# Redesigning a nanobody against a carrier domain-containing protein

Our target was a carrier domain-containing protein from Actinomycetes: MSDQPTTAPVTAESIEQALLSFLEERTKTAVPPTQDLFASGLVSSMFAMELVVHLEQHYEVAIVGADLKLDNFRTVRQMTELVLRLRDASAAVGGA

Our starting binder was this nanobody, numbered sequentially rather than by an antibody scheme: QVQLQESGGGSVQPGGSLTLSCAASGYTSNFIASGWFRQAPGKENEGVAAIEGDGRGTTYADSVKGRFTISRDNAKDTVYLRMNSLKPEDTAIYYCASLELDPETGLFHRYWGQGTQVTVSS

In silico complex, binder last:
Amino acid sequence: MSDQPTTAPVTAESIEQALLSFLEERTKTAVPPTQDLFASGLVSSMFAMELVVHLEQHYEVAIVGADLKLDNFRTVRQMTELVLRLRDASAAVGGA
Amino acid sequence: QVQLQESGGGSVQPGGSLTLSCAASGYTSNFIASGWFRQAPGKENEGVAAIEGDGRGTTYADSVKGRFTISRDNAKDTVYLRMNSLKPEDTAIYYCASLELDPETGLFHRYWGQGTQVTVSS
């Protein structure tokens, strides 16, 4: 294993755990996967900007158009489903 | 269409100061947040500072806290980043960003500037 072009497997569980850890570091609070991040005040509108960039960079996806919808970022579970859907769509288009 | 234009970048010695500006044009907006990201060579884009559209809050990366101050002039649609006590590790391209939320559709719109270089070296 002389080079390392890839990271750990990307599954619903791995995405969810990574996002929970990311949020715990930024908010200093344990966050249930189904908790509304915006209504609870755990994620400010400022932090929402960072979440979109984080998802795009970490999972190498583009979040544009109708996918840039508040409901997709409302909970860790919804963000997990968004990332999975975008990765599946990217693979289906031939990896552009 | 909204466009963001950064200015104020340049070269300074360690300990120096710079103020970056981000002017929005075509702006009709409900920006819920505006901020600065930076990207150093070979590194990921990282959030530096952000300010809420209603002016109620600011956020800073730990690495810049106490040294950088973000502010907003709503009359001029301009966001500022005052950078003091600059260090070589602050060297990066700094990008202005804004996030708009359309309350009727629930869609976010993101806007990015073109970037301005900040170089801190002696």

Keep in mind that every structure and binding effect here was computed, not observed.

## 1. Ser34Trp

Let's begin in the binder's CDR1 with Ser34Trp. The serine only grazed the target's Met49. In this variant, the predicted bond with the target was stronger than in the starting design.

Curiously, the tryptophan found no steady contact. Instead, the binder's Glu52 settled against the target's Ser45, hydrogen-bonding to its side chain and backbone, so the benefit was probably indirect. This design became the incumbent, our best so far and the base for further substitutions.

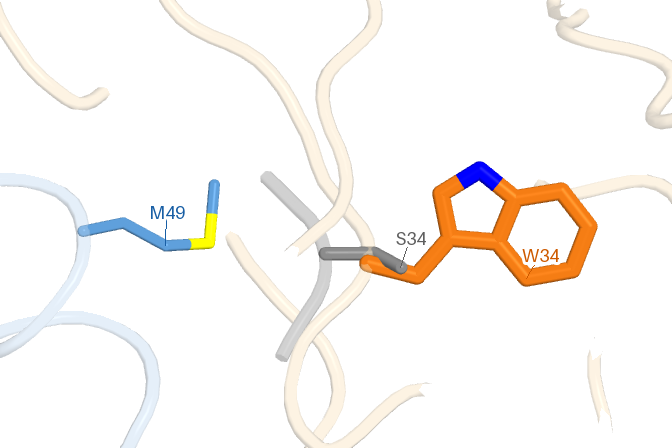
Ser34Trp near the target's Met49, with the old side chain gray, the new one orange and the target blue. Dashes in these pictures mark polar contacts in a single prediction; the text goes by what most predictions agree on, which may be fewer bonds.

## 2. Arg110Ile

Arg110Ile replaced a CDR3 arginine that lay against the target's Val52 and Leu68, formed a salt bridge with Glu56 and hydrogen-bonded to the backbone of Ile63. Predicted affinity went down.

Isoleucine touched the target's Met49 and Val52, but a hydrocarbon side chain cannot supply those polar links, which likely explained the loss. The arginine stayed.

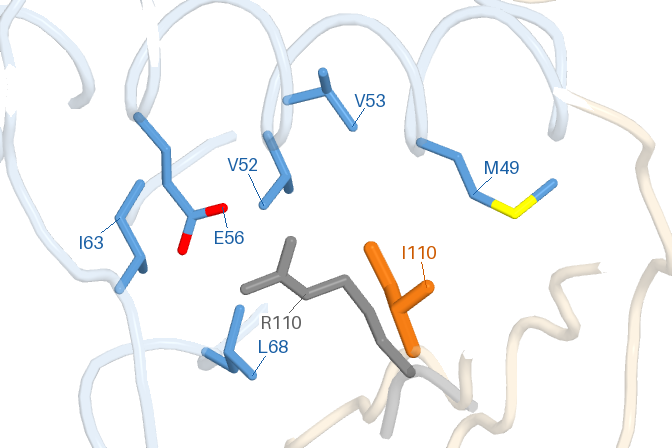
Arg110Ile among the target's Met49, Val52, Glu56, Ile63 and Leu68.

## 3. Leu101Ile

Now consider Leu101Ile, at a CDR3 leucine that rested on the target's Leu70. With this substitution, the modelled binder appeared to bind less tightly than the incumbent.

Isoleucine made no lasting contact. It has the same atoms as leucine but branches nearer the backbone, a shape that may have kept it from reaching Leu70.

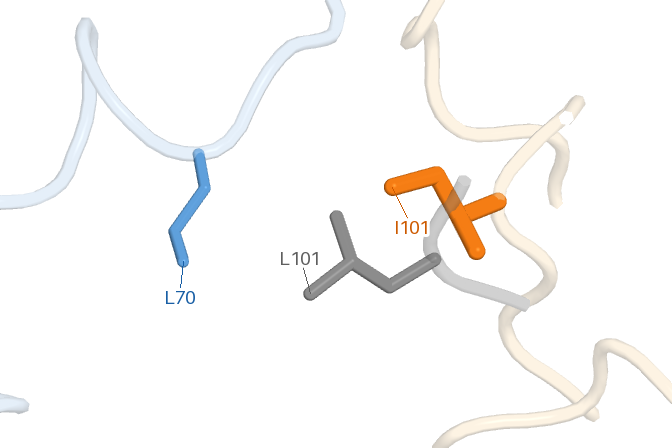
Leu101Ile beside the target's Leu70.

## 4. Glu52Leu/Ser98Ile/Leu101Phe

This design combined Glu52Leu/Ser98Ile/Leu101Phe. The glutamate, in CDR2, had hydrogen-bonded to the target's Ser45, the serine had brushed Met49, and the leucine had met Leu70. Together, the substitutions were a large setback for predicted binding.

The binder could not be placed reliably on the target, so there were no new contacts to inspect. Losing the glutamate's hydrogen bonds may have contributed, but we cannot single out one substitution.

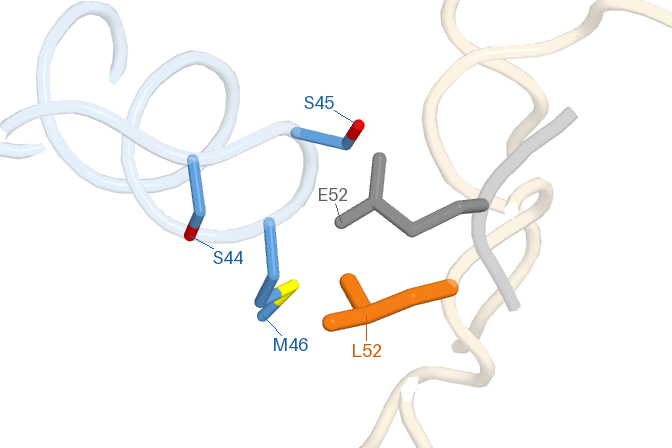
Glu52Leu with the target's Ser44, Ser45 and Met46.

## 5. Leu99Ile

Leu99Ile changed a CDR3 residue that leaned on the target's Met49. Computed binding afterward was worse than the incumbent's.

Isoleucine still touched Met49, so the contacts did not explain the difference. The substitution was dropped.

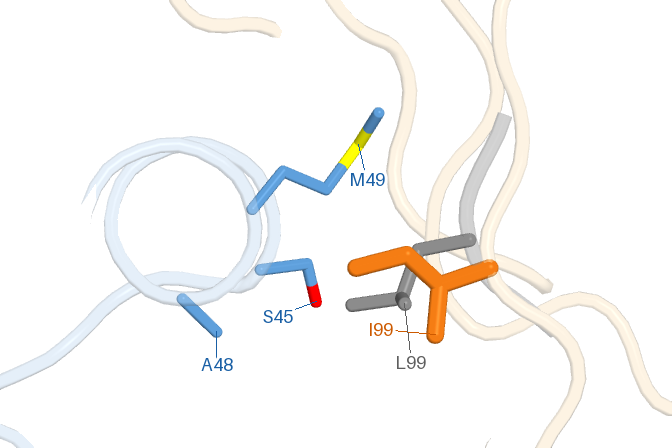
Leu99Ile with the target's Ser45, Ala48 and Met49.

## 6. Leu101His

Leu101His put a polar ring where leucine had touched the target's Leu70. This variant's predicted grip was far looser than the incumbent's.

Histidine held no steady contact, and the backbone hydrogen bond between the binder's Gly106 and the target's Leu70 disappeared too. Presumably the ring suited this greasy spot poorly and unsettled the loop.

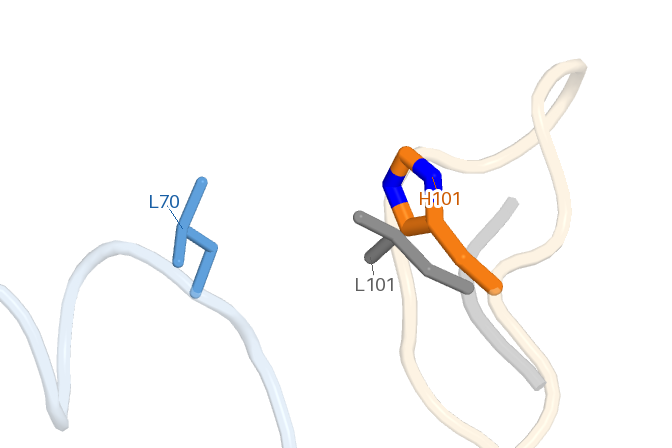
Leu101His beside the target's Leu70.

## 7. Arg110Lys

Arg110Lys kept the positive charge at the position that engaged the target's Val52, Glu56, Ile63 and Leu68. In this variant, the predicted bond with the target was much weaker than in the incumbent.

Lysine preserved the nonpolar contacts and the salt bridge but, like isoleucine, lost the hydrogen bond to the Ile63 backbone. That suggests arginine's guanidinium group mattered beyond its charge. Why lysine fared even worse than isoleucine was unclear from the contacts.

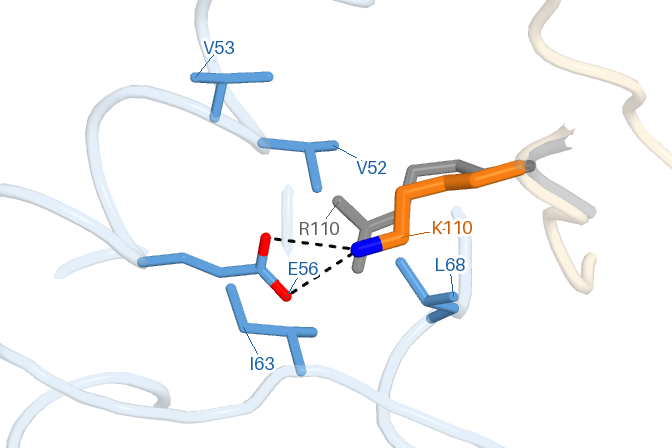
Arg110Lys among the target's Val52, Glu56, Ile63 and Leu68.

## 8. Phe108Trp

Next came Phe108Trp, in CDR3. The phenylalanine sat among the target's Leu68, Lys69, Leu70 and Phe73, its backbone hydrogen-bonded to that of Leu68. Predicted affinity went up.

Tryptophan kept those contacts and also reached the target's Phe38 and Ala48. The larger ring probably filled this hydrophobic pocket better, although the binder's Gly106 lost its backbone bond to Leu70 in this model. This became the incumbent.

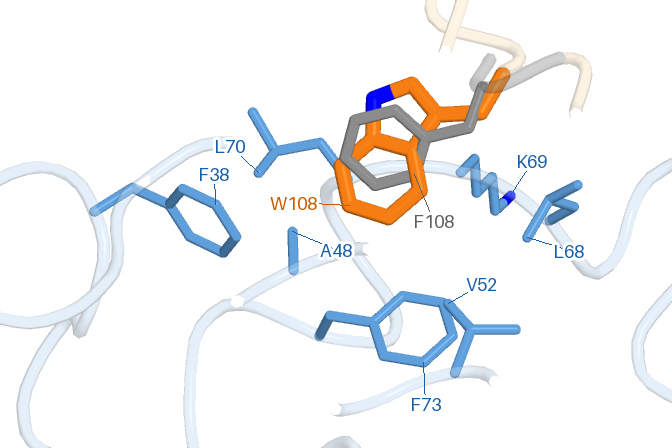
Phe108Trp among the target's Phe38, Ala48, Leu68, Leu70 and Phe73.

## 9. Ala97Leu/Leu99Val/Leu107Ile

Staying in CDR3, take Ala97Leu/Leu99Val/Leu107Ile. The binder's Ala97 had skimmed the target's Met49, Leu99 had pressed against it, and Leu107 had lain along the target's Ala66 and Lys69. With these substitutions, the modelled binder appeared to bind more tightly.

The new Leu97 reached the target's Met46 and Met49, while Val99 and Ile107 kept their predecessors' partners. Elsewhere, the binder's Phe37, Glu44 and Leu101 picked up the target's Met46, His54 and Leu70, respectively, though its Glu52 lost some contact with Ser45 and its Arg110 left Val52. Better coverage of the methionines may have helped, but the credit belonged to the whole set, which passed into the new incumbent.

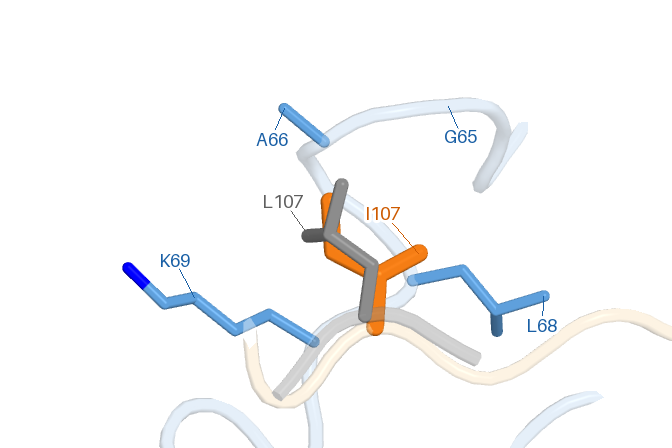
Leu107Ile with the target's Gly65, Ala66, Leu68 and Lys69.

## 10. Ile32Asp

Ile32Asp put a negative charge in CDR1, where isoleucine had touched the target's Ser45. It was a neutral change for predicted binding.

Aspartate only brushed Ser45, while the binder's Ile107 gained contact with the target's Leu68. The original contact apparently counted for little, and the incumbent stayed.

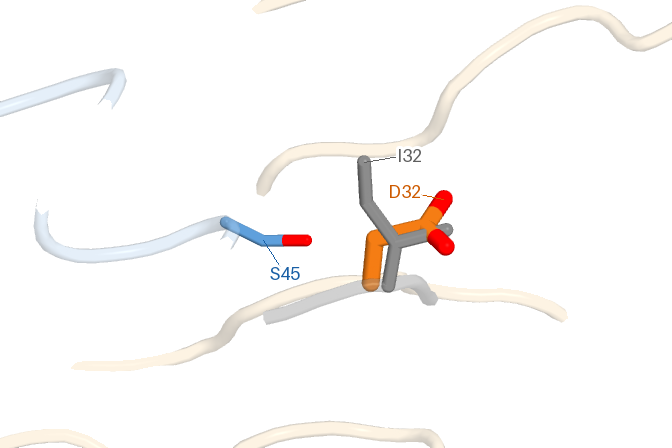
Ile32Asp beside the target's Ser45.

## 11. Phe31Leu

Next door, Phe31Leu replaced a ring that had no stable contact with the target. Computed binding was on par with the incumbent's.

Leucine found no partner either, which probably explained the tolerance, although the binder's Ala33 slipped off the target's Ser45. The substitution was not kept.

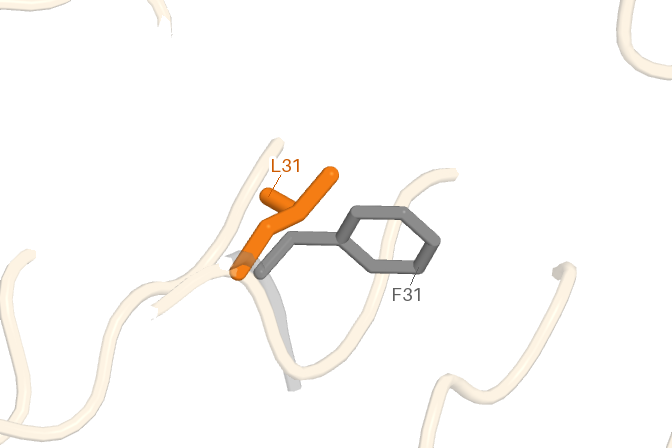
Phe31Leu, with no target residue close enough to be drawn.

## 12. Ala33Arg

What about Ala33Arg? This CDR1 alanine sat against the target's Ser45 and Met46. The variant's predicted grip was far looser than before.

No trustworthy arrangement of the complex emerged. A reasonable guess is that a long, charged side chain could not fit where a methyl group had been.

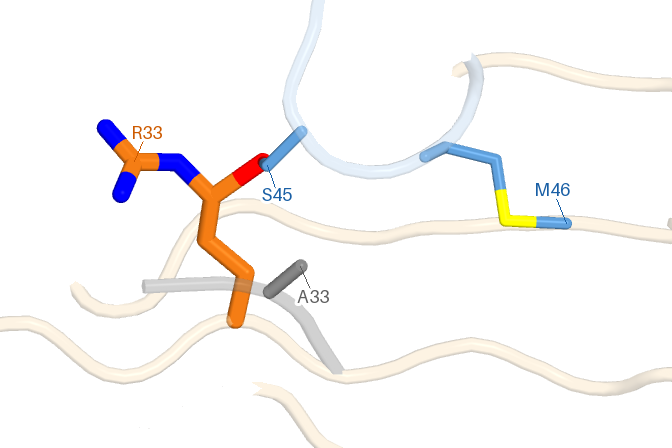
Ala33Arg with the target's Ser45 and Met46.

## 13. Thr105Leu/Gly106Pro/Ile107Thr

Thr105Leu/Gly106Pro/Ile107Thr rewrote a stretch of CDR3. In the incumbent, the threonine grazed the target's Lys69, the glycine again had its backbone bond to Leu70, and the isoleucine touched Ala66 and Lys69. In this variant, the predicted bond with the target was much weaker.

The complex could not be modelled with confidence. Proline is a natural suspect, since it restricts the backbone and has no amide hydrogen to donate, but it was never tried alone.

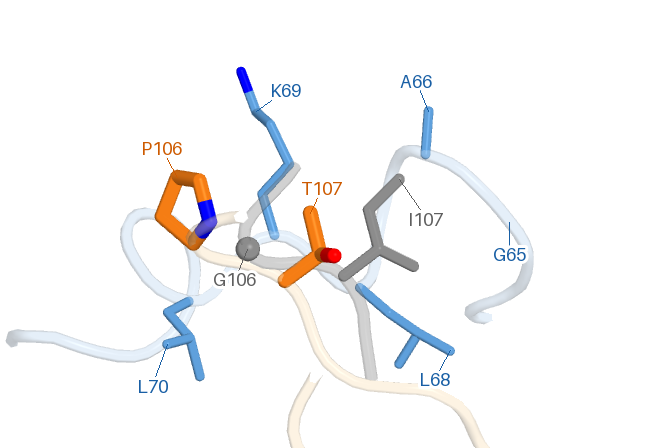
Gly106Pro/Ile107Thr with the target's Ala66, Lys69 and Leu70.

## 14. Ile32Leu

Ile32Leu returned to the isoleucine resting on the target's Ser45. With this substitution, the modelled binder appeared to bind about as tightly as the incumbent, which kept its place.

Like aspartate, leucine made only glancing contact with Ser45, and the binder's Ile107 picked up the target's Leu68. Similar results from such different side chains suggested a permissive position.

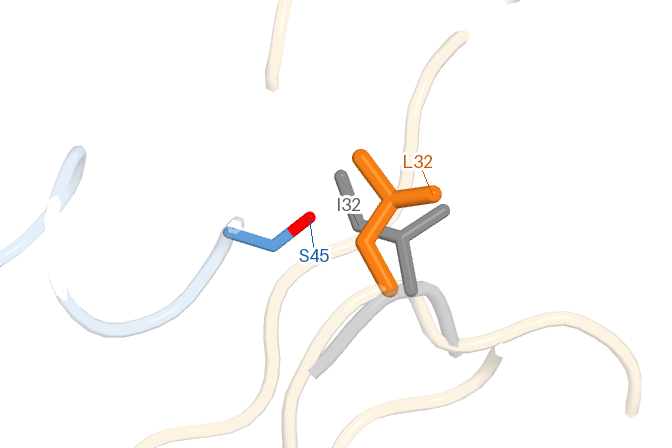
Ile32Leu beside the target's Ser45.

## 15. Trp108Phe

Trp108Phe restored the original ring. By now, the tryptophan touched the target's Phe38, Ala48, Met49, Val52, Leu68, Leu70 and Phe73. Predicted affinity went down sharply.

Phenylalanine held only Met49, Leu68 and Leu70, along with the backbone bond to Leu68. Contacts shifted elsewhere too, but this reversal supported our reading of design 8: the pocket seemed to prefer the larger ring.

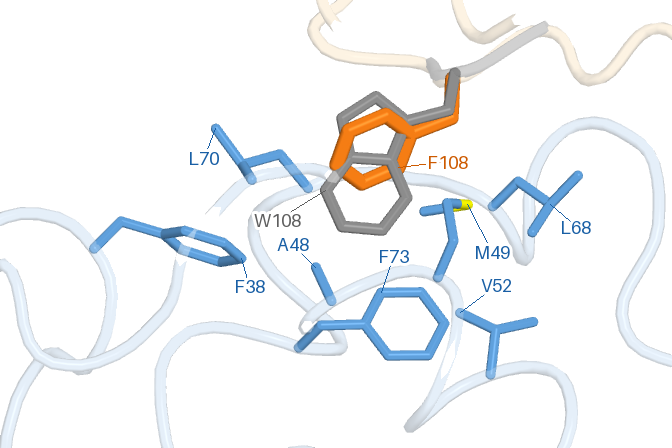
Trp108Phe among the target's Phe38, Ala48, Met49, Val52, Leu68, Leu70 and Phe73.

## 16. Ile32Thr/Gly106Val/Ile107Tyr

Ile32Thr/Gly106Val/Ile107Tyr changed residues that had met, respectively, the target's Ser45, its Leu70 backbone, and its Ala66 and Lys69. Introduced into the incumbent, the set was a setback for predicted binding.

Valine kept the backbone bond and also leaned on Leu70, while tyrosine kept Ala66 and Lys69. But the target's Ser45 lost contact with binder positions 32 and 33, and its backbone bond to Glu52, while gaining Trp108 as a partner. That rearrangement may have been costly, though no substitution could be blamed individually.

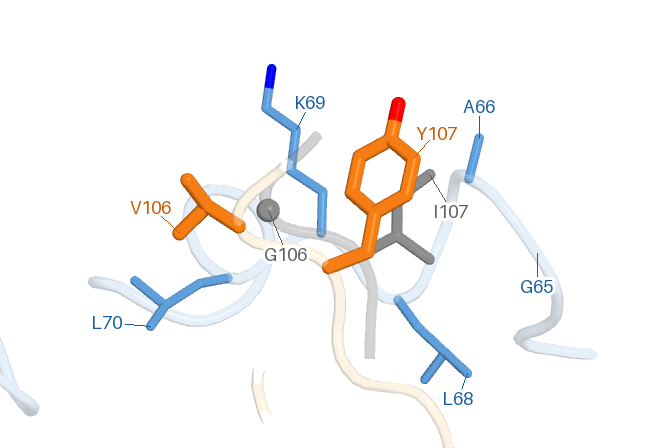
Gly106Val/Ile107Tyr with the target's Ala66, Lys69 and Leu70.

## 17. Leu101Ile

Leu101Ile came up again, now in the altered CDR3, where leucine again lay against the target's Leu70. Computed binding was far worse than the incumbent's.

As before, isoleucine lost that contact. The binder's Glu52 also shifted a hydrogen bond from the target's Ser44 to Ser45, its Ala33 left Met46, and its Gly47 gained a backbone bond to the target's Glu50. Leucine's shape seemed to matter in both backgrounds.

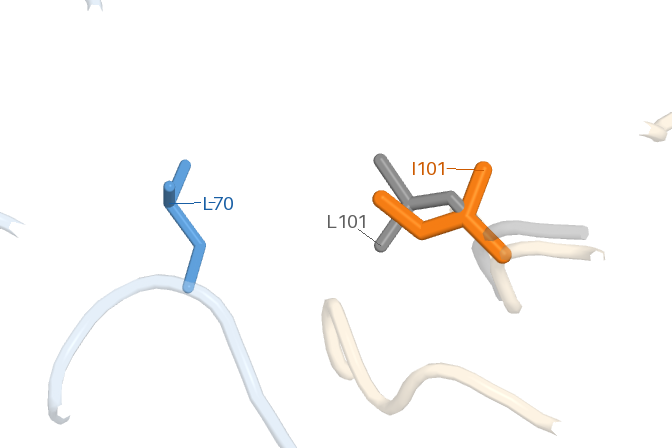
Leu101Ile next to the target's Leu70.

## 18. Ala50Gly/Glu52Asp/Leu97Val

Ala50Gly/Glu52Asp/Leu97Val shortened three side chains. The alanine had touched the target's Met46, the glutamate had hydrogen-bonded to Ser44 and the backbones of Ser45 and Met46, and the leucine had covered Met46 and Met49. The variant's predicted grip was looser than before.

Glycine and valine scarcely reached Met46, and aspartate kept only the bond to its backbone. The binder's Glu44 also lost its bond to the target's His54. Together, the shorter residues probably left this patch underfilled.

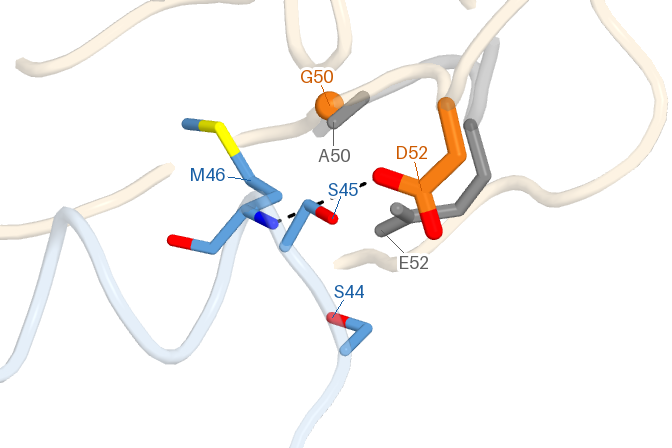
Ala50Gly/Glu52Asp with the target's Ser44, Ser45 and Met46.

## What this target wants from a binder

The best overall was design 9, carrying Ser34Trp/Ala97Leu/Leu99Val/Leu107Ile/Phe108Trp. Its interface was modelled with confidence, and its predicted binding was far better than at the start.

Here is its sequence: QVQLQESGGGSVQPGGSLTLSCAASGYTSNFIAWGWFRQAPGKENEGVAAIEGDGRGTTYADSVKGRFTISRDNAKDTVYLRMNSLKPEDTAIYYCLSVELDPETGIWHRYWGQGTQVTVSS

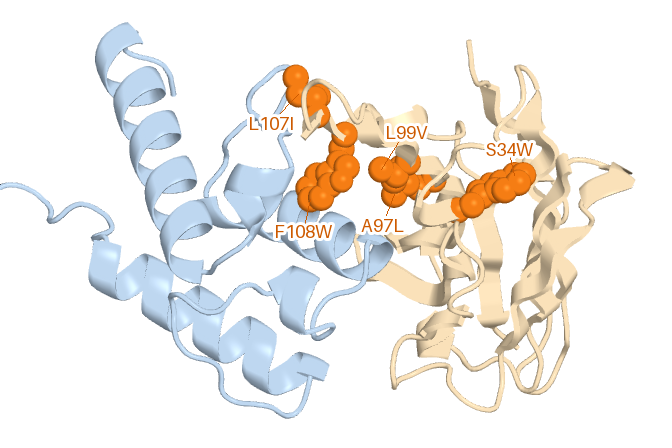
The final complex, with the target pale blue, the binder pale orange and side chains that differ from the start as orange spheres.

So what should you take away? The predictions favored a closely fitted, largely hydrophobic CDR3: tryptophan at 108 in the pocket lined by the target's Phe38, Leu68 and Phe73, and leucine at 101 against its Leu70. At 110 they favored arginine, which reached both the target's Glu56 and its Ile63 backbone.

They also favored covering the target's Met46 and Met49, here with the binder's Phe37, Ala50, Leu97 and Val99, and offering Glu52 to the polar groups of target residues 44 to 46, although that evidence came from contacts and combined substitutions. In CDR1, Trp34 seemed to help indirectly, while positions 31 and 32 tolerated the single substitutions tried.

The predictions argued against arginine at 33 and, less certainly, against proline at 106 or shorter side chains around the target's Met46. Above all, they warned against assuming that similar residues are interchangeable: isoleucine for leucine at 99 or 101, phenylalanine at 108 and lysine at 110 all cost predicted affinity.